User: The target is endonuclease V, a bacterial DNA repair enzyme, and the binder is a 63-residue minibinder. Here are the sequences.
Target: MKAARLHPWRVTPAEAAAIQRRLAGLVRVGGALPRPPRLVAGADAAYSRSGGMVFAAVTVHAFPSLELVERRCAARPALFPYVPGLLTFREGPALVDAFGLVACAPDVVIFDGQGILHPRRMGVAAHMGVLLGVPTVGCAKSLLCGRCDEPGTARGAWTAVTGGGERLGACLRTREGVRPVYVSPGFGLGLEAAVETVLSCTTRYRLPEPVRSAHRFAALAKEDFEERAGEDGGVSGSLSDDGRR
Starting binder: MSEEVRRLLRELARFLPGGATARVLRDPEDGSLVVLVDSNTASDETARELFRTAFRLMFPRQR

Here is the predicted structure of the unmutated complex.
């Protein structure tokens, strides 16, 4: 999958925020998926203990079986600083490389991170959706902005996440009695379709299977990298990468 | 271009069950070493072997 070259990645934080404001005008949210999904991808990134390397993974699954079709990973230096709300500029180059390896044509991509549920409406799923030109959904473990009520405890219960009088996302119960996830559209679909996409990709776990699969594959690359770095006699004083996207 | 740089620009391809491969490239824009892994449906053990091989090229042997 080729990403459009709409902006440089090697920019200052101020320039990155300006890029996000500009790209927000290209976001298209609303409606159903253009066609019933046959292929669903998950995407995630992990960081080395030092924070100097990023490992981006994309996994493609058949739908509705959720059987794995392909796994791709790109690893490269993380050259953008850790700044909340700008994390796409740390992992974006590696995500572009990983998507460039994808042979299939996913009908939708679920990211571990935010869609439009973001201060500038430009979470990783929205940003990557603009660059890739495909439907994208953010599925995040924590709330970045906006407010919502606690949803009911049953699987499929959800409440709107609102900001500035708009519905930006959903606080969604994917598993009974487990902490909800925060779903937002990124590109090419509306909120209800994004919720439906996430639910239809969950099994017995809080997170949808494509996201879990991408997370595991990124972690696999990171673990092997860390073993090599330790063998070279240098474990840095680590930078913890708990950043929000 | 030095022999070391020429060697680092080489792709490492490993054909395994499921068509899994790995490449190590230099990004011409910033000179970063980039690892690209196509694991398809290969097992985690196979994918780990590809990562290990690719990352070994990024960390030359210590003396």
């Amino acid at each position: 999958m080729k990403a459009a070259r709409l902006h440089p990645w090697r920019v200052t934080p101020a320039e990155a925020a300006a890029i996000q404001r500009r790209l927000a005008g290209l976001v298209r949210v609303g409606g159903a998926l253009p066609r019933p999904p046959r292929l669903v991808a998950g995407a995630d990134a992990a960081y080395s203990r030092s924070g100097g390397m990023v490992f981006a993974a994309v996994t493609v699954h058949a739908f509705p079986s959720l059987e794995l079709v392909e796994r791709r990973c790109a690893a490269r230096p993380a050259l953008f600083p850790y700044v909340p709300g700008l994390l796409t500029f740390r992992e974006g180059p590696a995500l572009v490389d990983a998507f460039g390896l994808v042979a299939c044509a996913p009908d939708v991509v679920i990211f571990d991170g935010q869609g439009i549920l973001h201060p500038r409406r430009m979470g990783v799923a929205a940003h990557m959706g603009v660059l890739l030109g495909v439907p994208t959904v953010g599925c995040a473990k924590s709330l970045l902005c906006g407010r919502c009520d606690e949803p009911g405890t049953a699987r499929g219960a959800w409440t709107a996440v609102t900001g500035g009088g708009e519905r930006l996302g959903a606080c969604l119960r994917t598993r009974e009695g487990v902490r909800p996830v925060y779903v937002s559209p990124g590109f090419g679909l509306g909120l209800e379709a994004a919720v439906e996409t996430v639910l239809s990709c969950t099994t017995r776990y809080r997170l949808p299977e494509p996201v879990r699969s991408a997370h595991r594959f990124a972690a696999l690359a990171k673990e092997d990298f860390e073993e090599r770095a330790g063998e070279d006699g240098g474990v840095s004083g680590s930078l913890s990468d708990d950043g929000r996207r | 271009m030095s022999e070391e740089v020429r060697r680092l620009l080489r792709e490492l391809a490993r054909f395994l069950p499921g068509g899994a491969t790995a490449r190590v490239l230099r990004d011409p824009e910033d000179g970063s070493l980039v690892v690209l892994v196509d694991s398809n449906t290969a097992s985690d053990e196979t994918a780990r072997e590809l990562f290990r091989t690719a990352f070994r090229l990024m960390f030359p042997r210590q003396r």
How does the starting design sit on the target?

Expert: Everything here, structures and outcomes alike, is computed; nothing has been measured, and whether any of these designs really binds is unknown. In the model, two parts of the binder do most of the work. Its second strand runs beside a target strand, with V35, V37 and S39 pairing backbone to backbone with the target's A75, C73 and R71. Its second helix lies against target helices, where the binder's F51 and F55 settle among F217, L220, A221, D224 and F225. Around these, the binder's D27 and D44 form salt bridges with the target's R76 and R71, and L36 covers A74, D97 and L101.

User: Start with R56, on helix 2 near the target's R228. With R56Q, is binding to the target tightened or loosened?

Expert: Seemingly neither; the mutant is predicted to bind about as well, so the working design stays as it was. R56 holds a positive charge close to the target's R228, which is also positive. Q56 removes that clash and rests against R228, and the binder's R52 now touches R228 too. The relief is probably too small to matter at this spot.

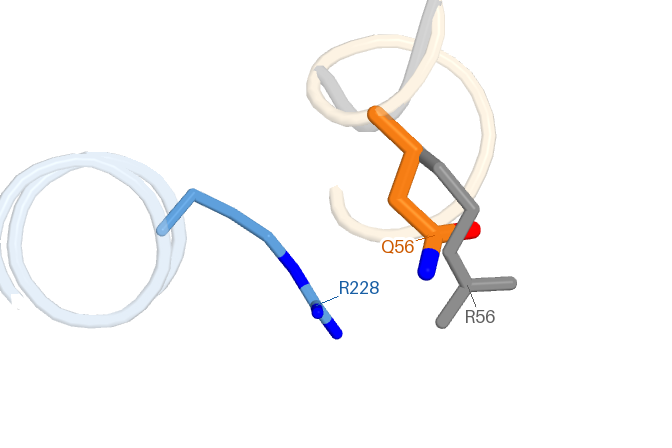
R56Q beside the target's R228, with the old side chain in gray, the new one in orange and the target in blue. Only one of the repeated predictions is pictured each time, with dashes for its possible hydrogen bonds; a bond that most other predictions lack is treated as absent in the text.

User: Next, a double mutant: D30T in a loop and D38S on strand 2. If it were made, would it lose grip on the target?

Expert: No, its grip is expected to stay about the same, and the working design is unchanged. D30 only grazes the target's R10 and L79, and T30 still rests on L79. D38 lies against the target's R72, and so does S38. Since both replacements keep a neighbour, losing two negative charges seems to cost little here.

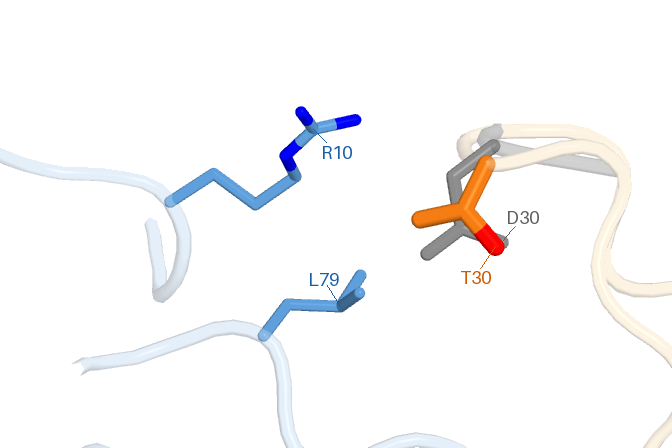
D30T near the target's R10 and L79.

User: Now L33A on strand 2 together with F51N on helix 2. Does the pair sacrifice binding strength?

Expert: Yes, a great deal of it, by prediction, so neither replacement is kept. L33 makes only light contact with the target's A75, R76 and P77. F51 is far more buried, touching C73, F217, L220, A221 and D224. With both changed, the model finds no docking it can trust. Swapping a large aromatic ring for a small polar side chain in a greasy pocket is a likely cause, but the pair doesn't separate F51N from L33A.

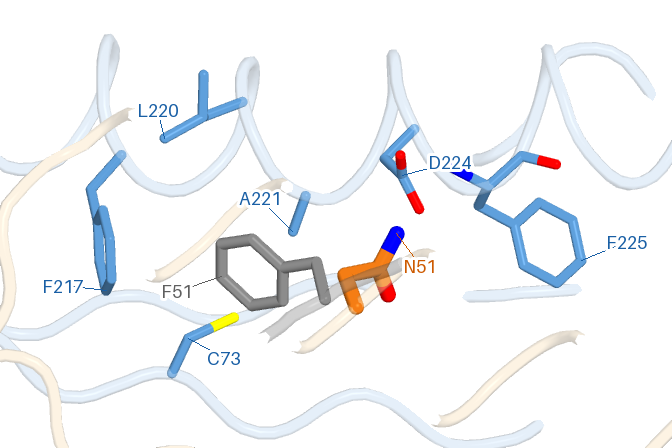
F51N laid onto the earlier design's pose, with the target's C73, F217, L220, A221, D224 and F225.

User: Take L33V, A47L and M58Q together. Choose one label for this mutant: beneficial, detrimental, or neutral.

Expert: Detrimental, and severely so in the prediction; the working design stands. A47 touches the target's F217 from helix 2, M58 reaches M53 near the end of that helix, and L33 lies lightly along A75, R76 and P77. Afterwards the predicted complex is too uncertain to read any of these contacts. Nothing here shows which of the three replacements is to blame.

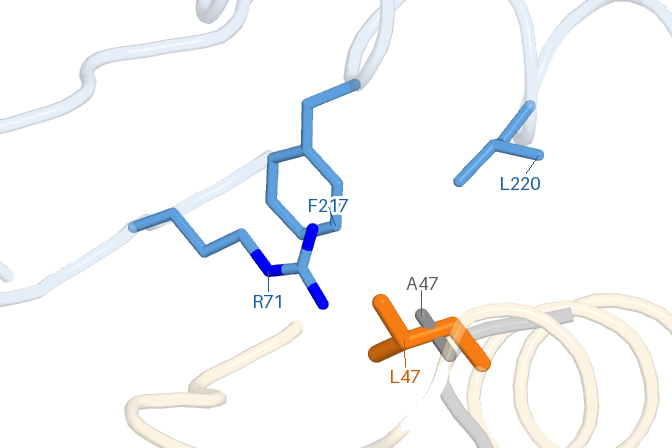
A47L near the target's R71, F217 and L220.

User: Try A47L again, this time with F59R, also on helix 2. Is binding to the target diminished in this mutant?

Expert: No; it is predicted to be enhanced, and both replacements join the working design. L47 still lies on the target's F217, now with a larger greasy side chain. F59 had rested on F225, R228 and D232; R59 instead hydrogen-bonds to the backbone of F225 and touches F225 and A229. There are losses as well: the binder's N40 gives up its backbone pairing with R71, and T41 leaves V69. The fuller contact with F217 may help, but the two replacements came together, so neither can claim the gain.

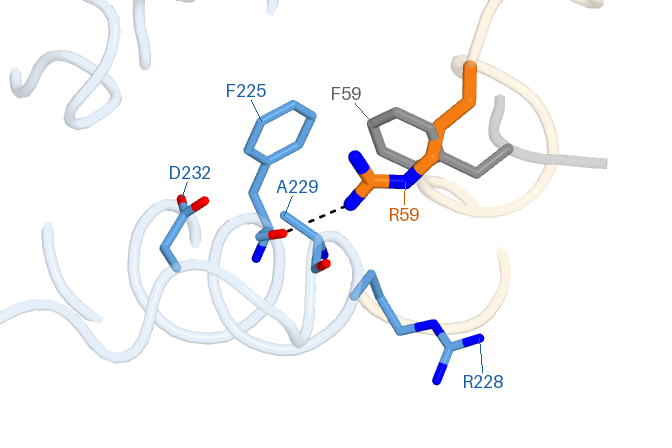
F59R near the target's F225, R228, A229 and D232.

User: On this new working design, consider D27N on strand 1 with D44E on helix 2. How does the mutant alter the way the binder recognises the target?

Expert: Recognition is predicted to worsen drastically, and the working design stays put. Each aspartate forms a salt bridge, D27 with the target's R76 and D44 with R71, and D44 also touches L220. N27 has no charge to offer R76, while E44 keeps its charge on a longer side chain. The model can no longer place the binder reliably. The lost charge at position 27 is a reasonable suspect, though not an isolated one.

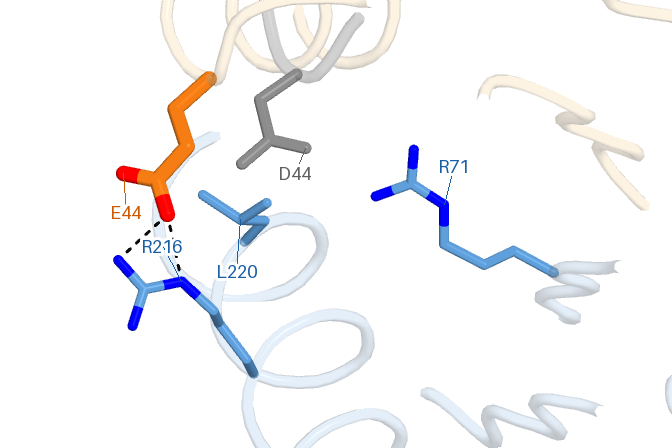
D44E near the target's R71, R216 and L220.

User: What about D27L with R48W, the second of these on helix 2? Is binding tightened or loosened?

Expert: Loosened, and heavily, according to the prediction, so neither replacement is carried forward. L27 cannot form the salt bridge that D27 makes with the target's R76. R48 lies on L220 and D224, and W48 puts a bulky ring there in place of a positive charge. Again no dependable docking emerges. Either change could be responsible, but losing the charge at position 27 is a feature shared with the previous mutant.

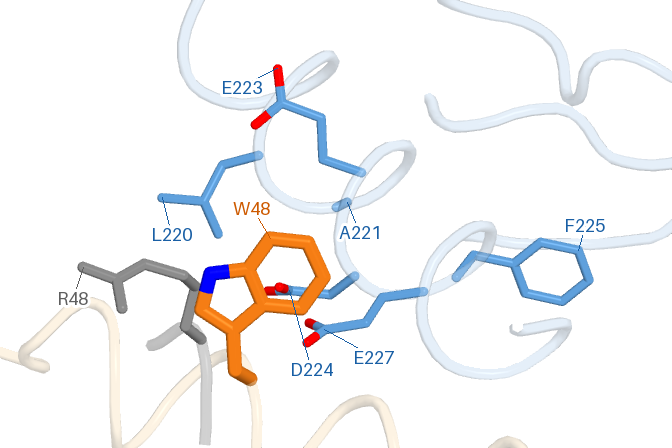
R48W laid onto the earlier design's pose, with the target's L220, A221, E223, D224, F225 and E227.

User: Now E4Q on helix 1 and D44L on helix 2. If this mutant were made, would it lose grip on the target?

Expert: Yes, its grip is expected to loosen, though less severely than in the last two mutants; the working design is kept. E4 only brushes the target's K2 and R5, and Q4 has no lasting contact. D44 has more to lose: L44 forms no salt bridge with R71 and makes only faint contact with R71 and L220. An uncharged side chain facing an arginine probably explains part of the drop, but E4Q was changed alongside it.

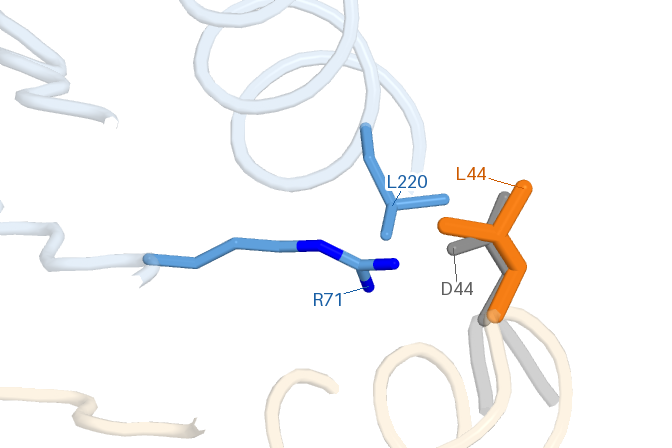
D44L near the target's R71 and L220.

User: Consider three replacements at once: G18L on helix 1, D38S on strand 2 and M58Q on helix 2. Does this mutant sacrifice binding strength?

Expert: No, strength is predicted to improve, and all three enter the working design. L18 touches nothing on the target, just like G18. S38 stays against the target's R72, and Q58 makes only light contact with M53, A75 and F225. Elsewhere, the binder's D30 gains a salt bridge with R76. That added charge pairing may contribute, but the contacts don't show which replacement matters. A47L and M58Q have now each appeared in an improved mutant, which shifts suspicion for their earlier shared failure towards L33V, without proving it.

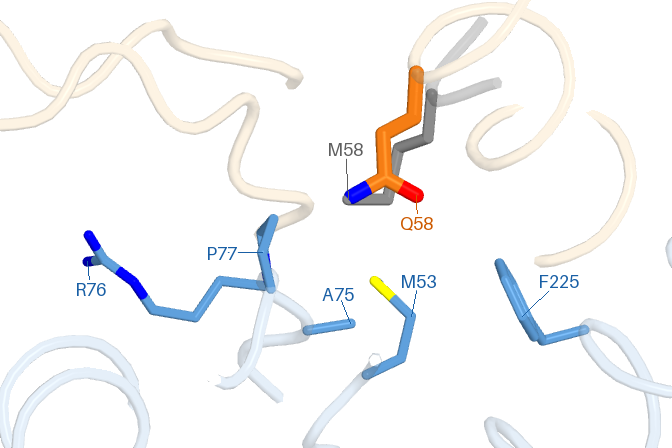
M58Q near the target's M53, A75, R76, P77 and F225.

User: Then V5Q, on helix 1. Choose one label: beneficial, detrimental, or neutral.

Expert: Neutral, as far as the prediction can tell, so V5 stays. Neither V5 nor Q5 has a steady contact with the target. A salt bridge between the binder's R52 and the target's E227 disappears, yet the ranking hardly moves. With position 5 away from the interface, a small effect is unsurprising.

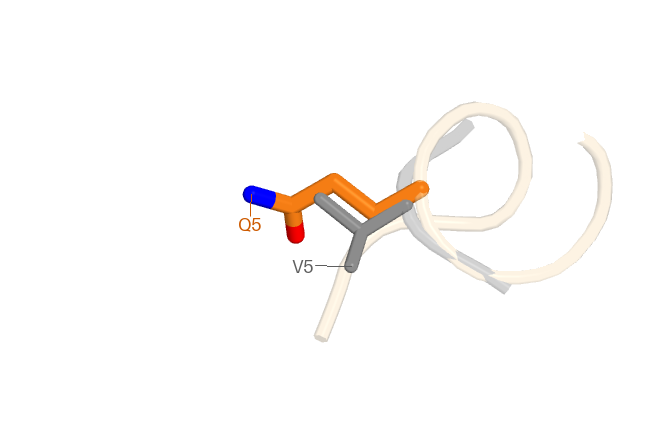
V5Q, with no target residue close enough to be drawn.

User: Look at P60A, near the end of helix 2. Is binding diminished in this mutant?

Expert: No; it is predicted to be enhanced, and A60 joins the working design. The contacts don't explain why. Position 60 doesn't touch the target before or after, and the binder even loses R52's salt bridge with E227 and F55's contact with D224. Alanine generally suits a helix better than proline, so a steadier helix is one possible reason.

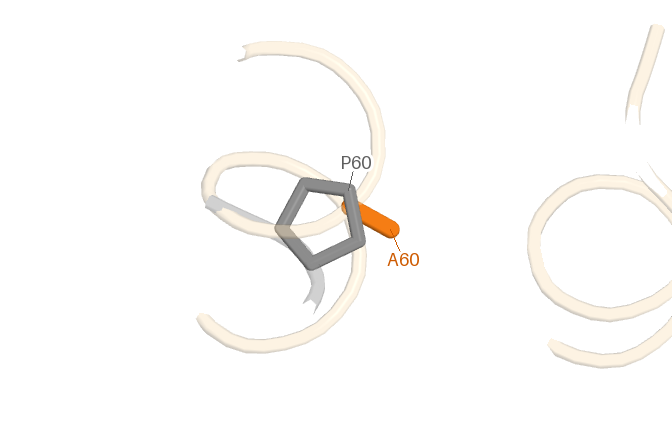
P60A, with no target residue close enough to be drawn.

User: Back to strand 2, with V35E and L36N together. How does this mutant alter the way the binder recognises the target?

Expert: Recognition is predicted to worsen drastically, and the working design is untouched. V35 pairs through its backbone with the target's A75, while L36 lies on A74 and L101. Afterwards no arrangement can be trusted. Putting a charge and a polar group into neighbouring greasy positions may upset the strand, but the pair leaves open which one does the damage.

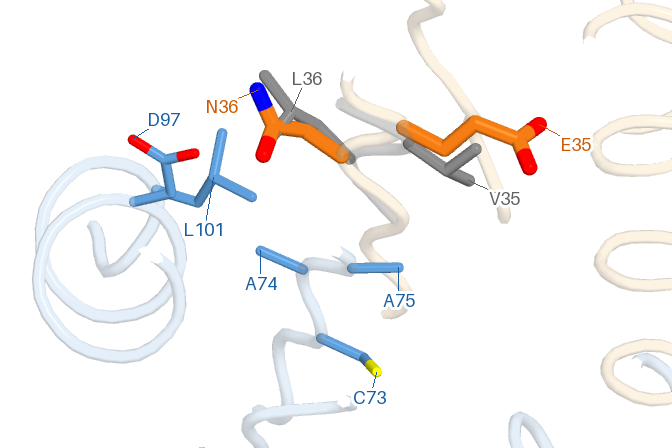
V35E and L36N near the target's C73, A74, A75, D97 and L101.

User: Now L36V with R56K and R59E, the last two on helix 2. Is binding tightened or loosened?

Expert: Seemingly neither; the predicted ranking stays about level, and the working design is retained. V36 keeps contact with the target's L101 but leaves A74. K56 moves from the neighbourhood of R228 to a faint touch on E231. E59 forms a salt bridge with R228, yet also sits near the like-charged D232. These gains and losses may roughly cancel.

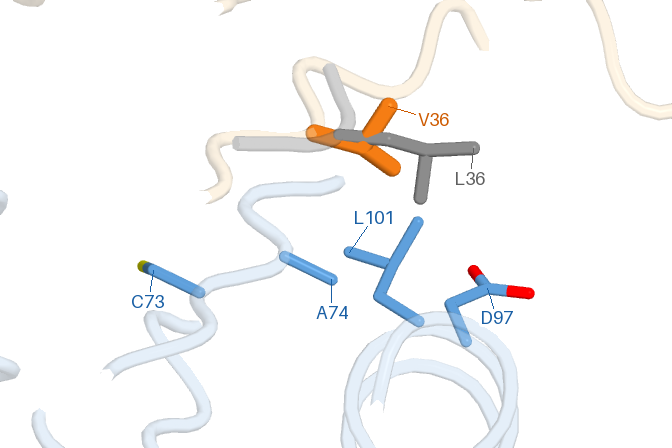
L36V near the target's C73, A74, D97 and L101.

User: And L36E by itself? Would that mutant lose grip on the target?

Expert: No, its grip is predicted to stay about the same, and L36 is kept. E36 brings a negative charge close to the target's D97, which should be unfavourable, and gives up A74. It still lies against L101, however, and that retained contact may soften the cost.

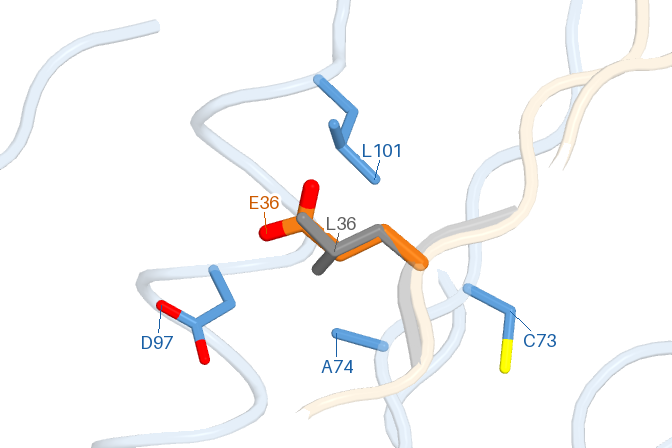
L36E near the target's C73, A74, D97 and L101.

User: Return to F51 with a single replacement, F51G. Does it sacrifice binding strength?

Expert: Yes, a large amount by prediction, so F51 stays. F51 fills a pocket lined by the target's C73, F217, L220, A221 and D224. G51 has no side chain to fill it, and the binder shifts to a different pose, where this position only skims R72, L101 and A103. Here F51 is the only residue changed, so the loss follows from removing that ring.

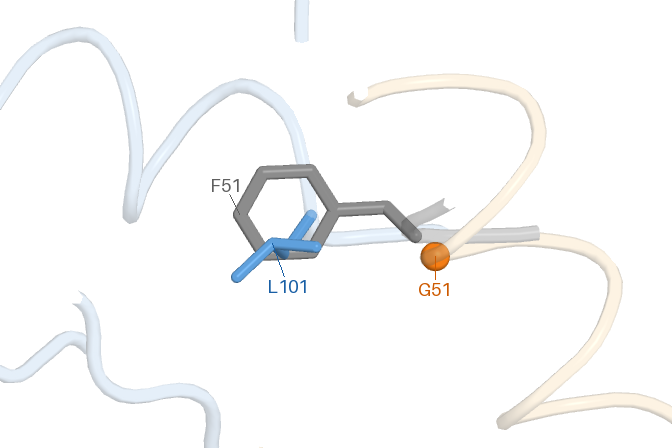
F51G, with the old binder laid onto the new pose and the target's L101 drawn.

User: Which design comes out on top, and what does this target seem to want?

Expert: The best is the working design as it now stands, carrying G18L, D38S, A47L, M58Q, F59R and P60A. It is predicted to be far better than the start.
Final binder: MSEEVRRLLRELARFLPLGATARVLRDPEDGSLVVLVSSNTASDETLRELFRTAFRLQRARQR

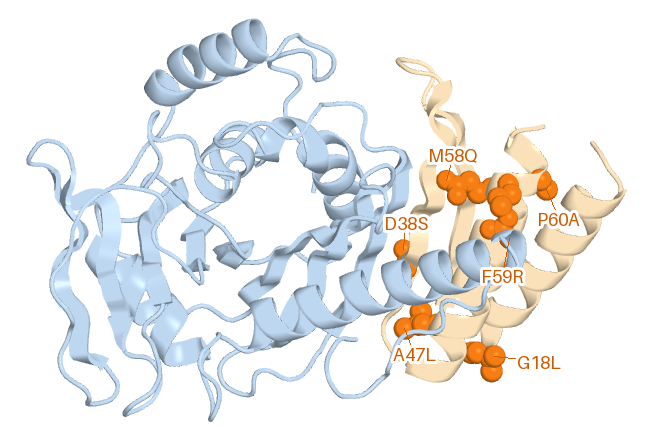
The whole final complex, with the target in pale blue, the binder in pale orange and the side chains that differ from the start as orange spheres.

The predictions favor a large aromatic side chain at position 51, set among the target's F217, L220 and A221; this is the clearest lesson, because F51G fails alone. Leucine at 47 goes with a better design and keeps contact with F217.

They also favor negative charge facing the target's arginines: aspartate at 27 for R76 and at 44 for R71. Every mutant that changed either one ranked worse, though always with a second replacement.

On strand 2, the backbone pairing of V35, V37 and S39 with the target is worth protecting. V35E is best avoided, as is changing L33, although neither was tested alone. Position 36 is more forgiving, since valine and glutamate both held level while touching L101.

Positions 56 and 59, at the rim near R228, accept various polar or charged side chains. Away from the contacts, P60A shows that a replacement can help without touching the target at all.